# Tuning a minibinder against a bulb-type lectin domain

The starting design is a 91-residue minibinder that lays its first two strands alongside strands of its target, a bulb-type lectin domain-containing protein from Percomorphaceae.

Target sequence: MSNNKEWKAIFQEDGNFVIYGWKPVWASDTCGSDVVRLIMQADCNLVMYNQCGTPRWHTNSWQQGSHVCRLQLTDDGKMLVYKNSSEMWSSANSKGMK

Starting binder: DVLDLELRPGYRVELDFDSNGDIYKIRYRLKSGDVIEIEFEYDRDGNISYARARRYRNGRPILEESLRERLARSELSRIALRFFRRFLRNQ

Computed backbone of the complex, before any changes:
């Protein structure tokens, strides 16, 4: 019964980034902002930018250098930023930083 | 960049995740009602083994392109953006 097709992550037109089950369970709370881009960066930071390239929200999970970092959504509805086998950020304990 | 999602006026971007927790589908819902969908498959080593882009109008595919090539997972963003931008310009 538990699998990820019960969860979706949606970057909405209003600028909010929301994890949905049958109802929302987490949000970045960036609705009404001027964000136009969401980037999982090679420095392992997940960042929202406006059209001018100004960061408006991020996970503050950056690491020196270039890495292969992954954005994942678990079967229990947690969004994670992962570097190799290390969890760098979790939606379970953060809304991110503006 | 592993993921690069561009939001423009009239878009919303949906991410679907597979049973391993990895992104396997990116859907851009356009203001016109069209949907641009990029879907990925991964091999056992976690590399991208297949990507497919479609543009849907009224639930029917009007454009389709696929790529069967083993690519590093770090290429996901580049592939998705290339398909999205190309499919956005096509009618």
């Amino acid at each position: 019964m538990s699998n990820n097709k019960e969860w979706k992550a949606i970057f909405q037109e209003d600028g909010n980034f929301v994890i949905y089950g049958w109802k929302p369970v987490w949000a970045s709370d960036t609705c009404g902002s001027d964000v136009v881009r969401l980037i999982m960066q090679a420095d392992c930071n997940l960042v929202m930018y406006n059209q001018c390239g100004t960061p408006r929200w991020h996970t503050n999970s950056w690491q020196q250098g270039s890495h292969v970092c992954r954005l994942q959504l678990t079967d229990d509805g947690k969004m994670l930023v992962y570097k190799n086998s290390s969890e760098m950020w979790s939606s379970a304990n953060s809304k991110g930083m503006k | 960049d592993v993921l690069d999602l561009e939001l423009r006026p009239g878009y919303r971007v949906e991410l679907d995740f597979d049973s391993n927790g990895d992104i396997y589908k990116i859907r851009y819902r356009l203001k016109s009602g069209d949907v641009i969908e990029i879907e990925f498959e991964y091999d056992r080593d976690g590399n991208i083994s297949y990507a497919r882009a479609r543009r849907y109008r009224n639930g029917r595919p009007i454009l389709e392109e696929s790529l069967r090539e083993r690519l590093a997972r770090s290429e996901l963003s580049r592939i998705a953006l290339r398909f999205f931008r190309r499919f956005l310009r096509n009618q």

Binder strand 1 forms backbone hydrogen bonds with target L38 and M40, and strand 2 with target A9 and F11. Between these strands, binder L7 rests against target F11 and V36, while the binder's helix reaches target R70.

All structures and effects on binding are computed estimates, untested by experiment. Each mutant is compared with the parent sequence, the best design so far.

## 1. V2→L

Q: Does V2→L raise, lower or preserve predicted binding?

A: It preserves it. Leucine keeps the strand 1 backbone bond to target M40 and reaches farther, to target A42, V68 and C69. The extra contact brings no clear benefit, so valine stays.

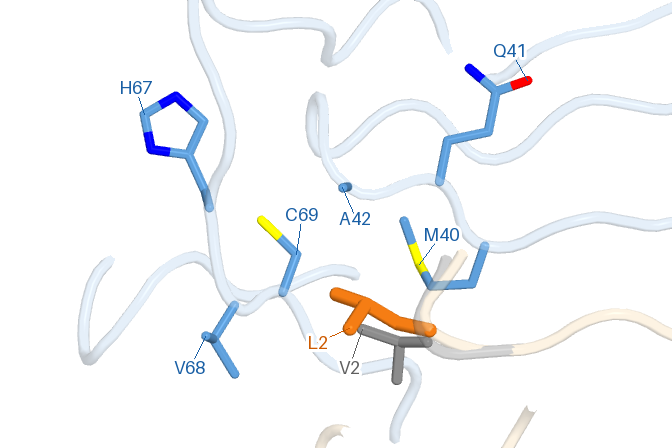
V2→L, with the old side chain gray, the new one orange, and target residues including M40, A42, V68 and C69 blue. Throughout, dashed lines are the polar contacts of just the one model drawn; a bond that most other predictions lack is treated as absent in the text.

## 2. F17→Y

Q: Is F17→Y predicted to be deleterious to binding?

A: Yes, deleterious. Binder F17, on strand 2, lies against target A9, Q72 and L73, whereas the tyrosine mutant cannot be placed reliably. Its hydroxyl may suit this largely nonpolar spot poorly. Phenylalanine stays.

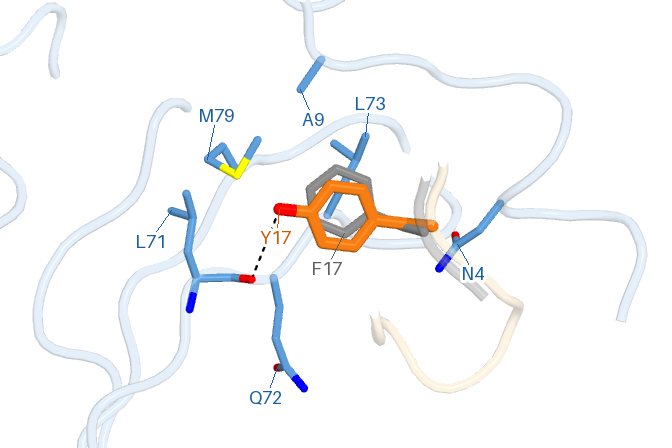
F17→Y among target residues including A9, Q72 and L73.

## 3. V13→I/Y24→E

Q: True or false: V13→I/Y24→E strengthens modeled binding.

A: True, predicted binding improves. Binder I13 keeps its backbone bond to target F11 and adds nonpolar contact with it. On strand 3, where Y24 has no stable partner, E24 forms a salt bridge with target K5. Either mutation could be responsible, and both enter the parent sequence.

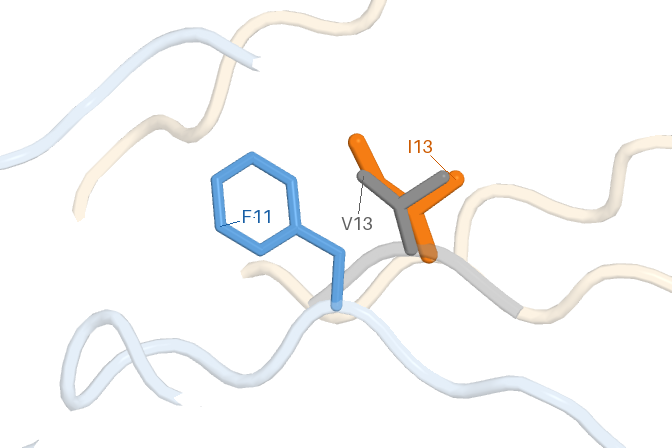
V13→I beside target F11.

## 4. R8→N/I23→V

Q: Could R8→N/I23→V boost predicted affinity?

A: No, it likely reduces it. Binder loop residue 8 loses its faint contact with target E13, while loop residue 23 still only grazes target L71. Binder E24 also loses its salt bridge, but these small shifts do not clearly explain the decline. Neither mutation is kept.

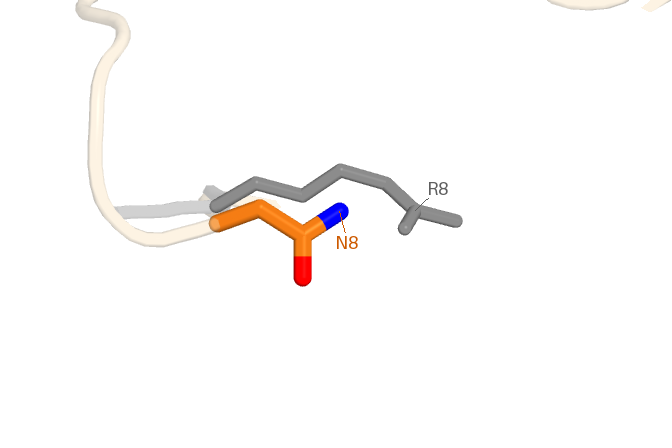
R8→N, with no target residue near enough to draw.

## 5. L5→F/L7→K

Q: Does L5→F/L7→K raise, lower or preserve computed binding?

A: It lowers it sharply. Binder F5 meets target L38 much as leucine does. K7 adds hydrogen bonds to the backbone of target E13 and V35, but brings a charge near nonpolar target F11 and V36. Binder D1, V2 and L15 lose contacts, suggesting that bulk, charge or both disturb the strands. The leucines stay.

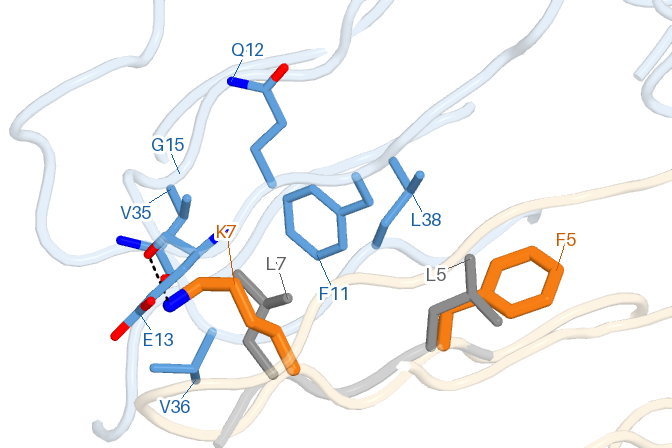
L5→F/L7→K with target residues including F11, E13, V36 and L38.

## 6. L7→F/R73→E

Q: Is L7→F/R73→E deleterious to modeled binding?

A: Yes, strongly. Binder F7 extends to target G15 and V35, and helix residue E73 replaces a like-charge pairing with a salt bridge to target R70. Yet binder L5 and L15 lose side-chain contact with target L38 and A9, and binder G21 loses its bond to target L73. Local gains may come at the expense of the overall fit. The pair is dropped.

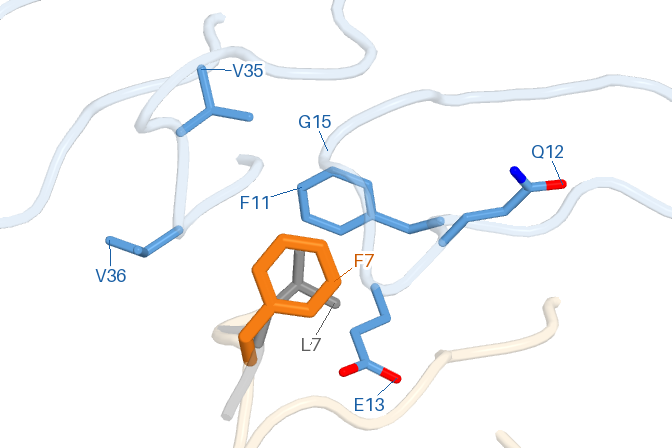
L7→F near target F11, Q12, E13, G15, V35 and V36.

## 7. I13→L/L15→W

Q: True or false: I13→L/L15→W strengthens predicted binding.

A: False; it gets far weaker, and no dependable bound arrangement emerges. In the parent sequence, these strand 2 residues bond to the backbone of target F11 and A9 and lean on target F11 and F17. Tryptophan may be too large, though leucine's different branching could also matter. Neither is kept.

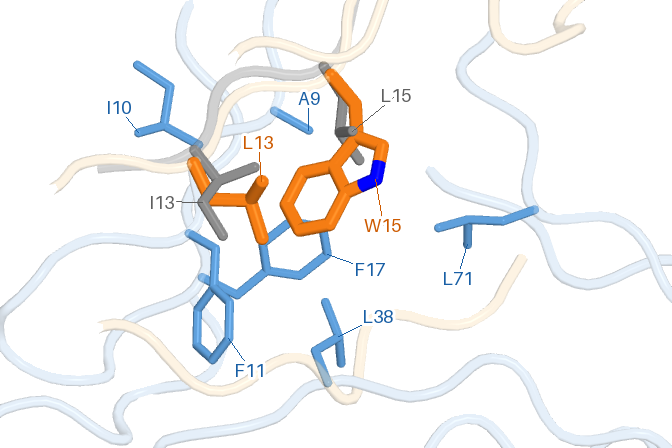
I13→L/L15→W laid onto the parent sequence's pose, near target residues including A9, F11 and F17.

## 8. N20→H

Q: Could N20→H boost modeled affinity?

A: No, it likely stays level. Binder loop residue N20 has a backbone hydrogen bond to target Q72, which histidine merely brushes. Binder E24's salt bridge also disappears, so neither interaction seems essential. Asparagine stays.

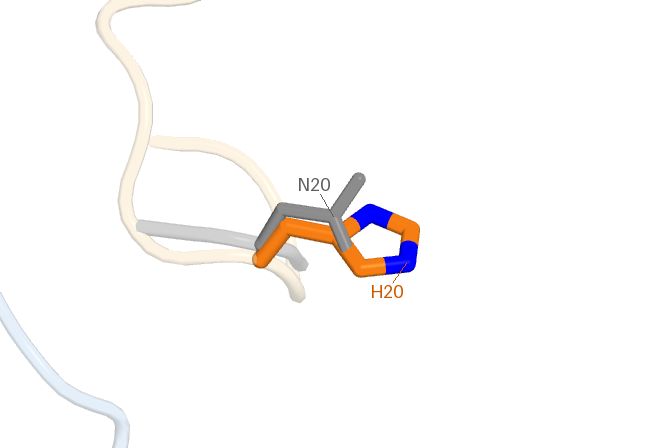
N20→H, with no target residue within drawing range.

## 9. R73→L

Q: Does R73→L raise, lower or preserve predicted binding?

A: It raises it. Binder R73 touches target V68 and R70, putting positive charges close together. Leucine keeps both partners and presumably relieves the repulsion. Although binder V2 loses target V68 and binder E24 loses target K5, L73 joins the parent sequence.

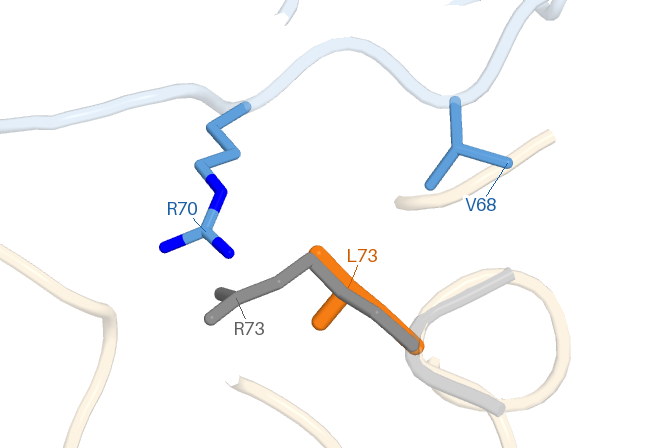
R73→L beside target V68 and R70.

## 10. G10→R

Q: Is G10→R expected to be deleterious to binding?

A: Yes, deleterious. Binder G10 hydrogen-bonds to target E13 through its own backbone. Arginine bonds to that residue's backbone instead, while binder L7 loses touch with it. The loop may need glycine's flexibility, and G10 is retained.

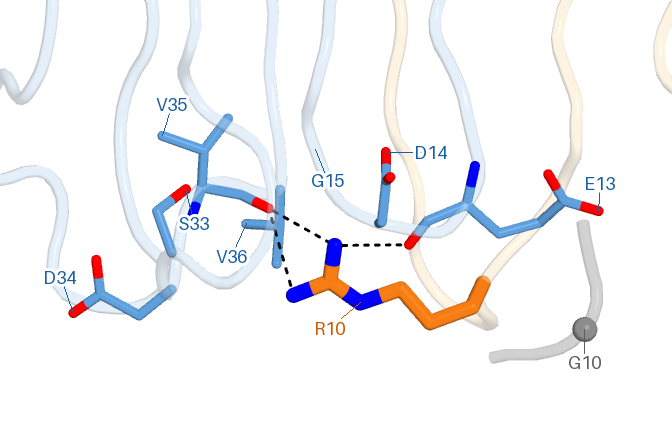
G10→R, with the old binder laid onto the new pose, near target residues including E13, D14 and V35.

## 11. F17→Q

Q: True or false: F17→Q strengthens computed binding.

A: False; it gets much weaker. Binder Q17 still touches target L73 and gains a backbone hydrogen bond to target N3, but loses target Q72. New polar contacts elsewhere do not compensate. Together with the tyrosine result, this suggests a preference for a wholly nonpolar ring. F17 stays.

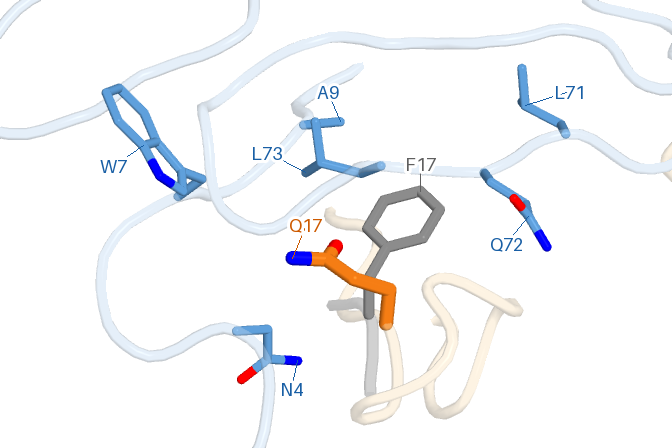
F17→Q among target residues including A9, Q72 and L73.

## 12. V2→N/I13→M

Q: Could V2→N/I13→M boost predicted affinity?

A: No, it likely reduces it greatly. Both binder positions keep their backbone pairing, N2 adds a hydrogen bond to the backbone of target C69, and M13 still touches target F11. The contacts leave the drop unexplained, though losing strand-favoring, beta-branched residues may contribute. The parent sequence is unchanged.

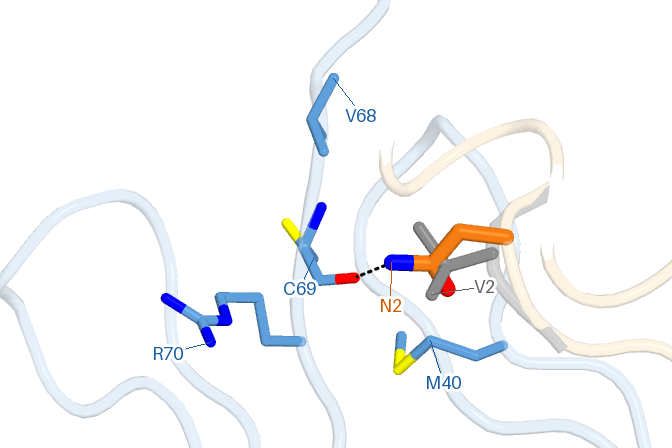
V2→N beside target M40, V68, C69 and R70.

## 13. Y11→Q

Q: Does Y11→Q raise, lower or preserve modeled binding?

A: It raises it. Binder loop residue Y11 only skims target E13, and glutamine skims target Q12 and E13. Binder V2 regains target V68, while binder L7 loses target E13. These contacts offer no clear reason for the gain, but Q11 is carried forward.

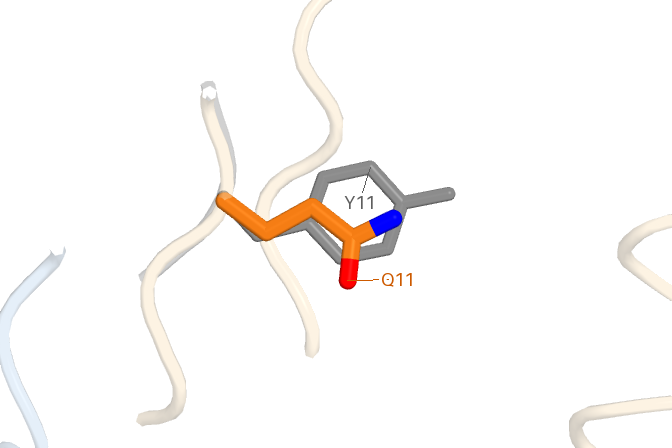
Y11→Q, with no target residue close enough to show.

## 14. E6→Y

Q: Is E6→Y deleterious to predicted binding?

A: No, it is neutral. On binder strand 1, glutamate hardly reaches target V36 and R37, whereas tyrosine settles against both. As with V2→L, more contact need not mean a better design. E6 stays.

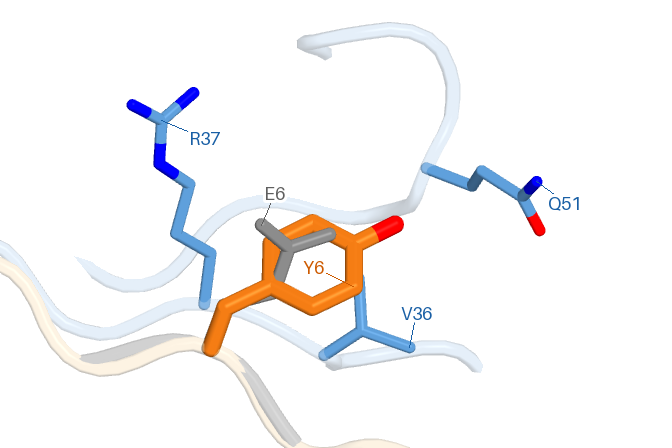
E6→Y beside target V36, R37 and Q51.

## 15. D4→G/L5→K

Q: True or false: D4→G/L5→K strengthens modeled binding.

A: False; it gets far weaker, and the binder's placement becomes uncertain. In the parent sequence, D4 forms a salt bridge with target R37 and touches target I39, while L5 rests on target L38. Glycine removes the acid and may loosen strand 1, and lysine brings charge to a nonpolar site. Both are discarded.

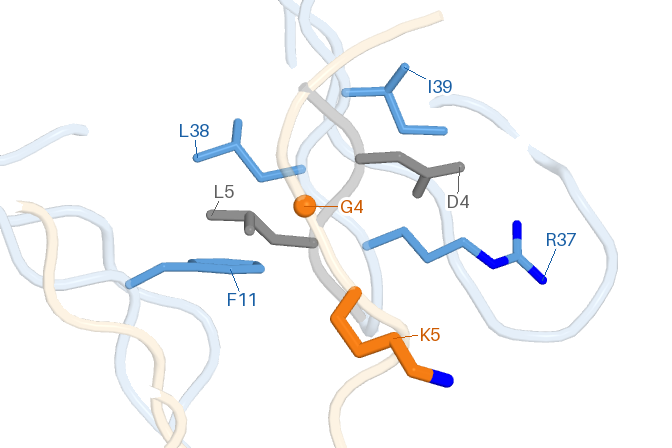
D4→G/L5→K with target F11, R37, L38 and I39.

## 16. S19→T

Q: Could S19→T boost computed affinity?

A: No, it likely stays level. Binder loop residue S19 has no lasting partner, and threonine makes only glancing contact with target S2 and N4. The position seems peripheral, and serine stays.

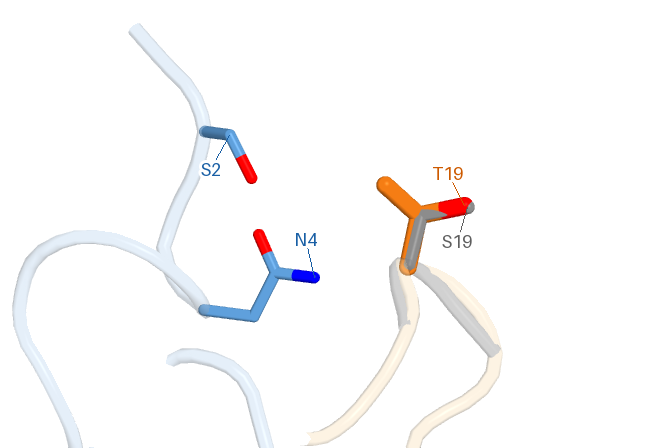
S19→T near target S2 and N4.

## 17. L3→E

Q: Does L3→E raise, lower or preserve predicted binding?

A: It lowers it. Binder E3 keeps the strand 1 backbone bond to target M40, adds contact with target M40 and L71, and hydrogen-bonds to the latter's backbone. However, binder D1, V2 and L73 lose contact with target Q41, V68 and R70, respectively. Partly burying a charge may cost more than the new bond returns. Leucine stays.

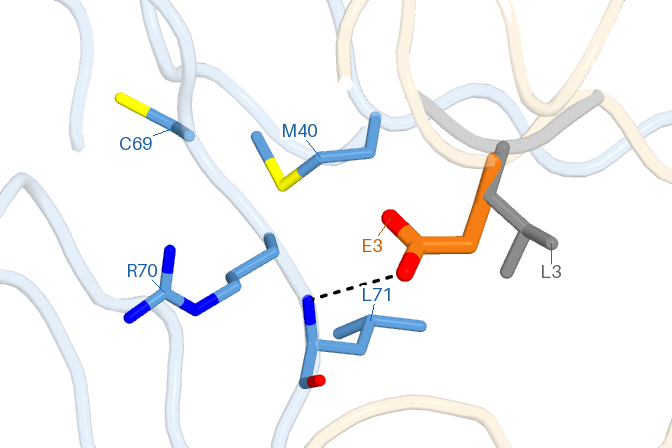
L3→E beside target M40, C69, R70 and L71.

## 18. E14→L/L73→R

Q: Is E14→L/L73→R deleterious to modeled binding?

A: Yes, severely, and the mutant has no reliable docked position. In the parent sequence, E14 on strand 2 lies against target I10, and helix residue L73 against target V68 and R70. Arginine presumably restores the repulsion, but earlier designs dock with it, so E14→L or the combination probably matters too. Neither is kept.

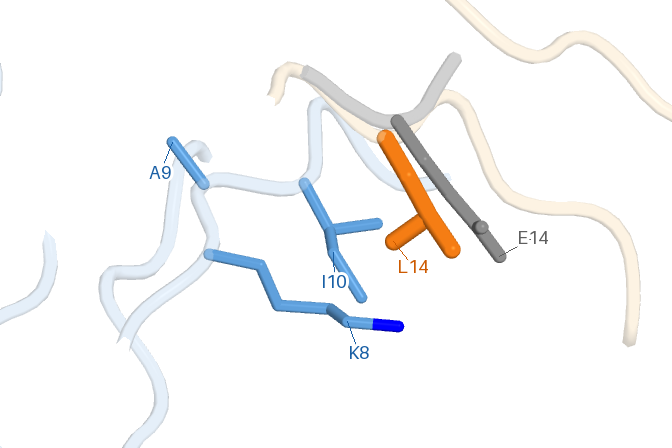
E14→L laid onto the parent sequence's pose, beside target K8, A9 and I10.

## The best design and what the target favors

Mutant 13 is the best of the series. It carries Y11→Q/V13→I/Y24→E/R73→L, has a confidently modeled interface, and is predicted to bind far better than the start.

Final binder: DVLDLELRPGQRIELDFDSNGDIEKIRYRLKSGDVIEIEFEYDRDGNISYARARRYRNGRPILEESLRERLALSELSRIALRFFRRFLRNQ

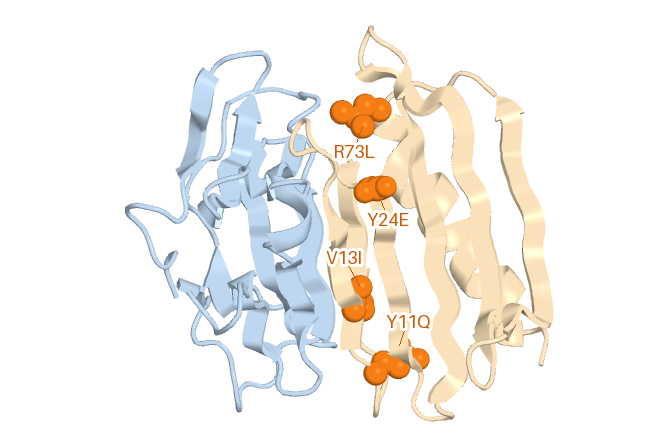
The final complex, with the target pale blue, the binder pale orange, and side chains that differ from the start as orange spheres.

The predictions favor a binder built on backbone pairing, with strand 1 along target L38 and M40 and strand 2 along target A9 and F11. Medium-sized nonpolar side chains suit binder positions 2, 3, 5, 7, 13 and 15, with valine or leucine serving equally at 2. Large rings or polar groups tried at these positions fare poorly, as do leucine and methionine at 13, although only L3→E is tested alone.

Elsewhere on the binder, the predictions favor phenylalanine over tyrosine or glutamine at 17, glycine at 10, glutamine at 11, and leucine rather than a positive charge at 73, facing target R70. Binder D4, opposite target R37, and E14, against target I10, look worth keeping, though that evidence comes from paired mutations. The value of binder E24 is uncertain because its salt bridge does not persist, and binder positions 6, 19 and 20 tolerate the changes tried.

Above all, the predictions favor preserving the fit of both strands, and avoiding extra bulk or charge that gains a local contact while loosening the rest.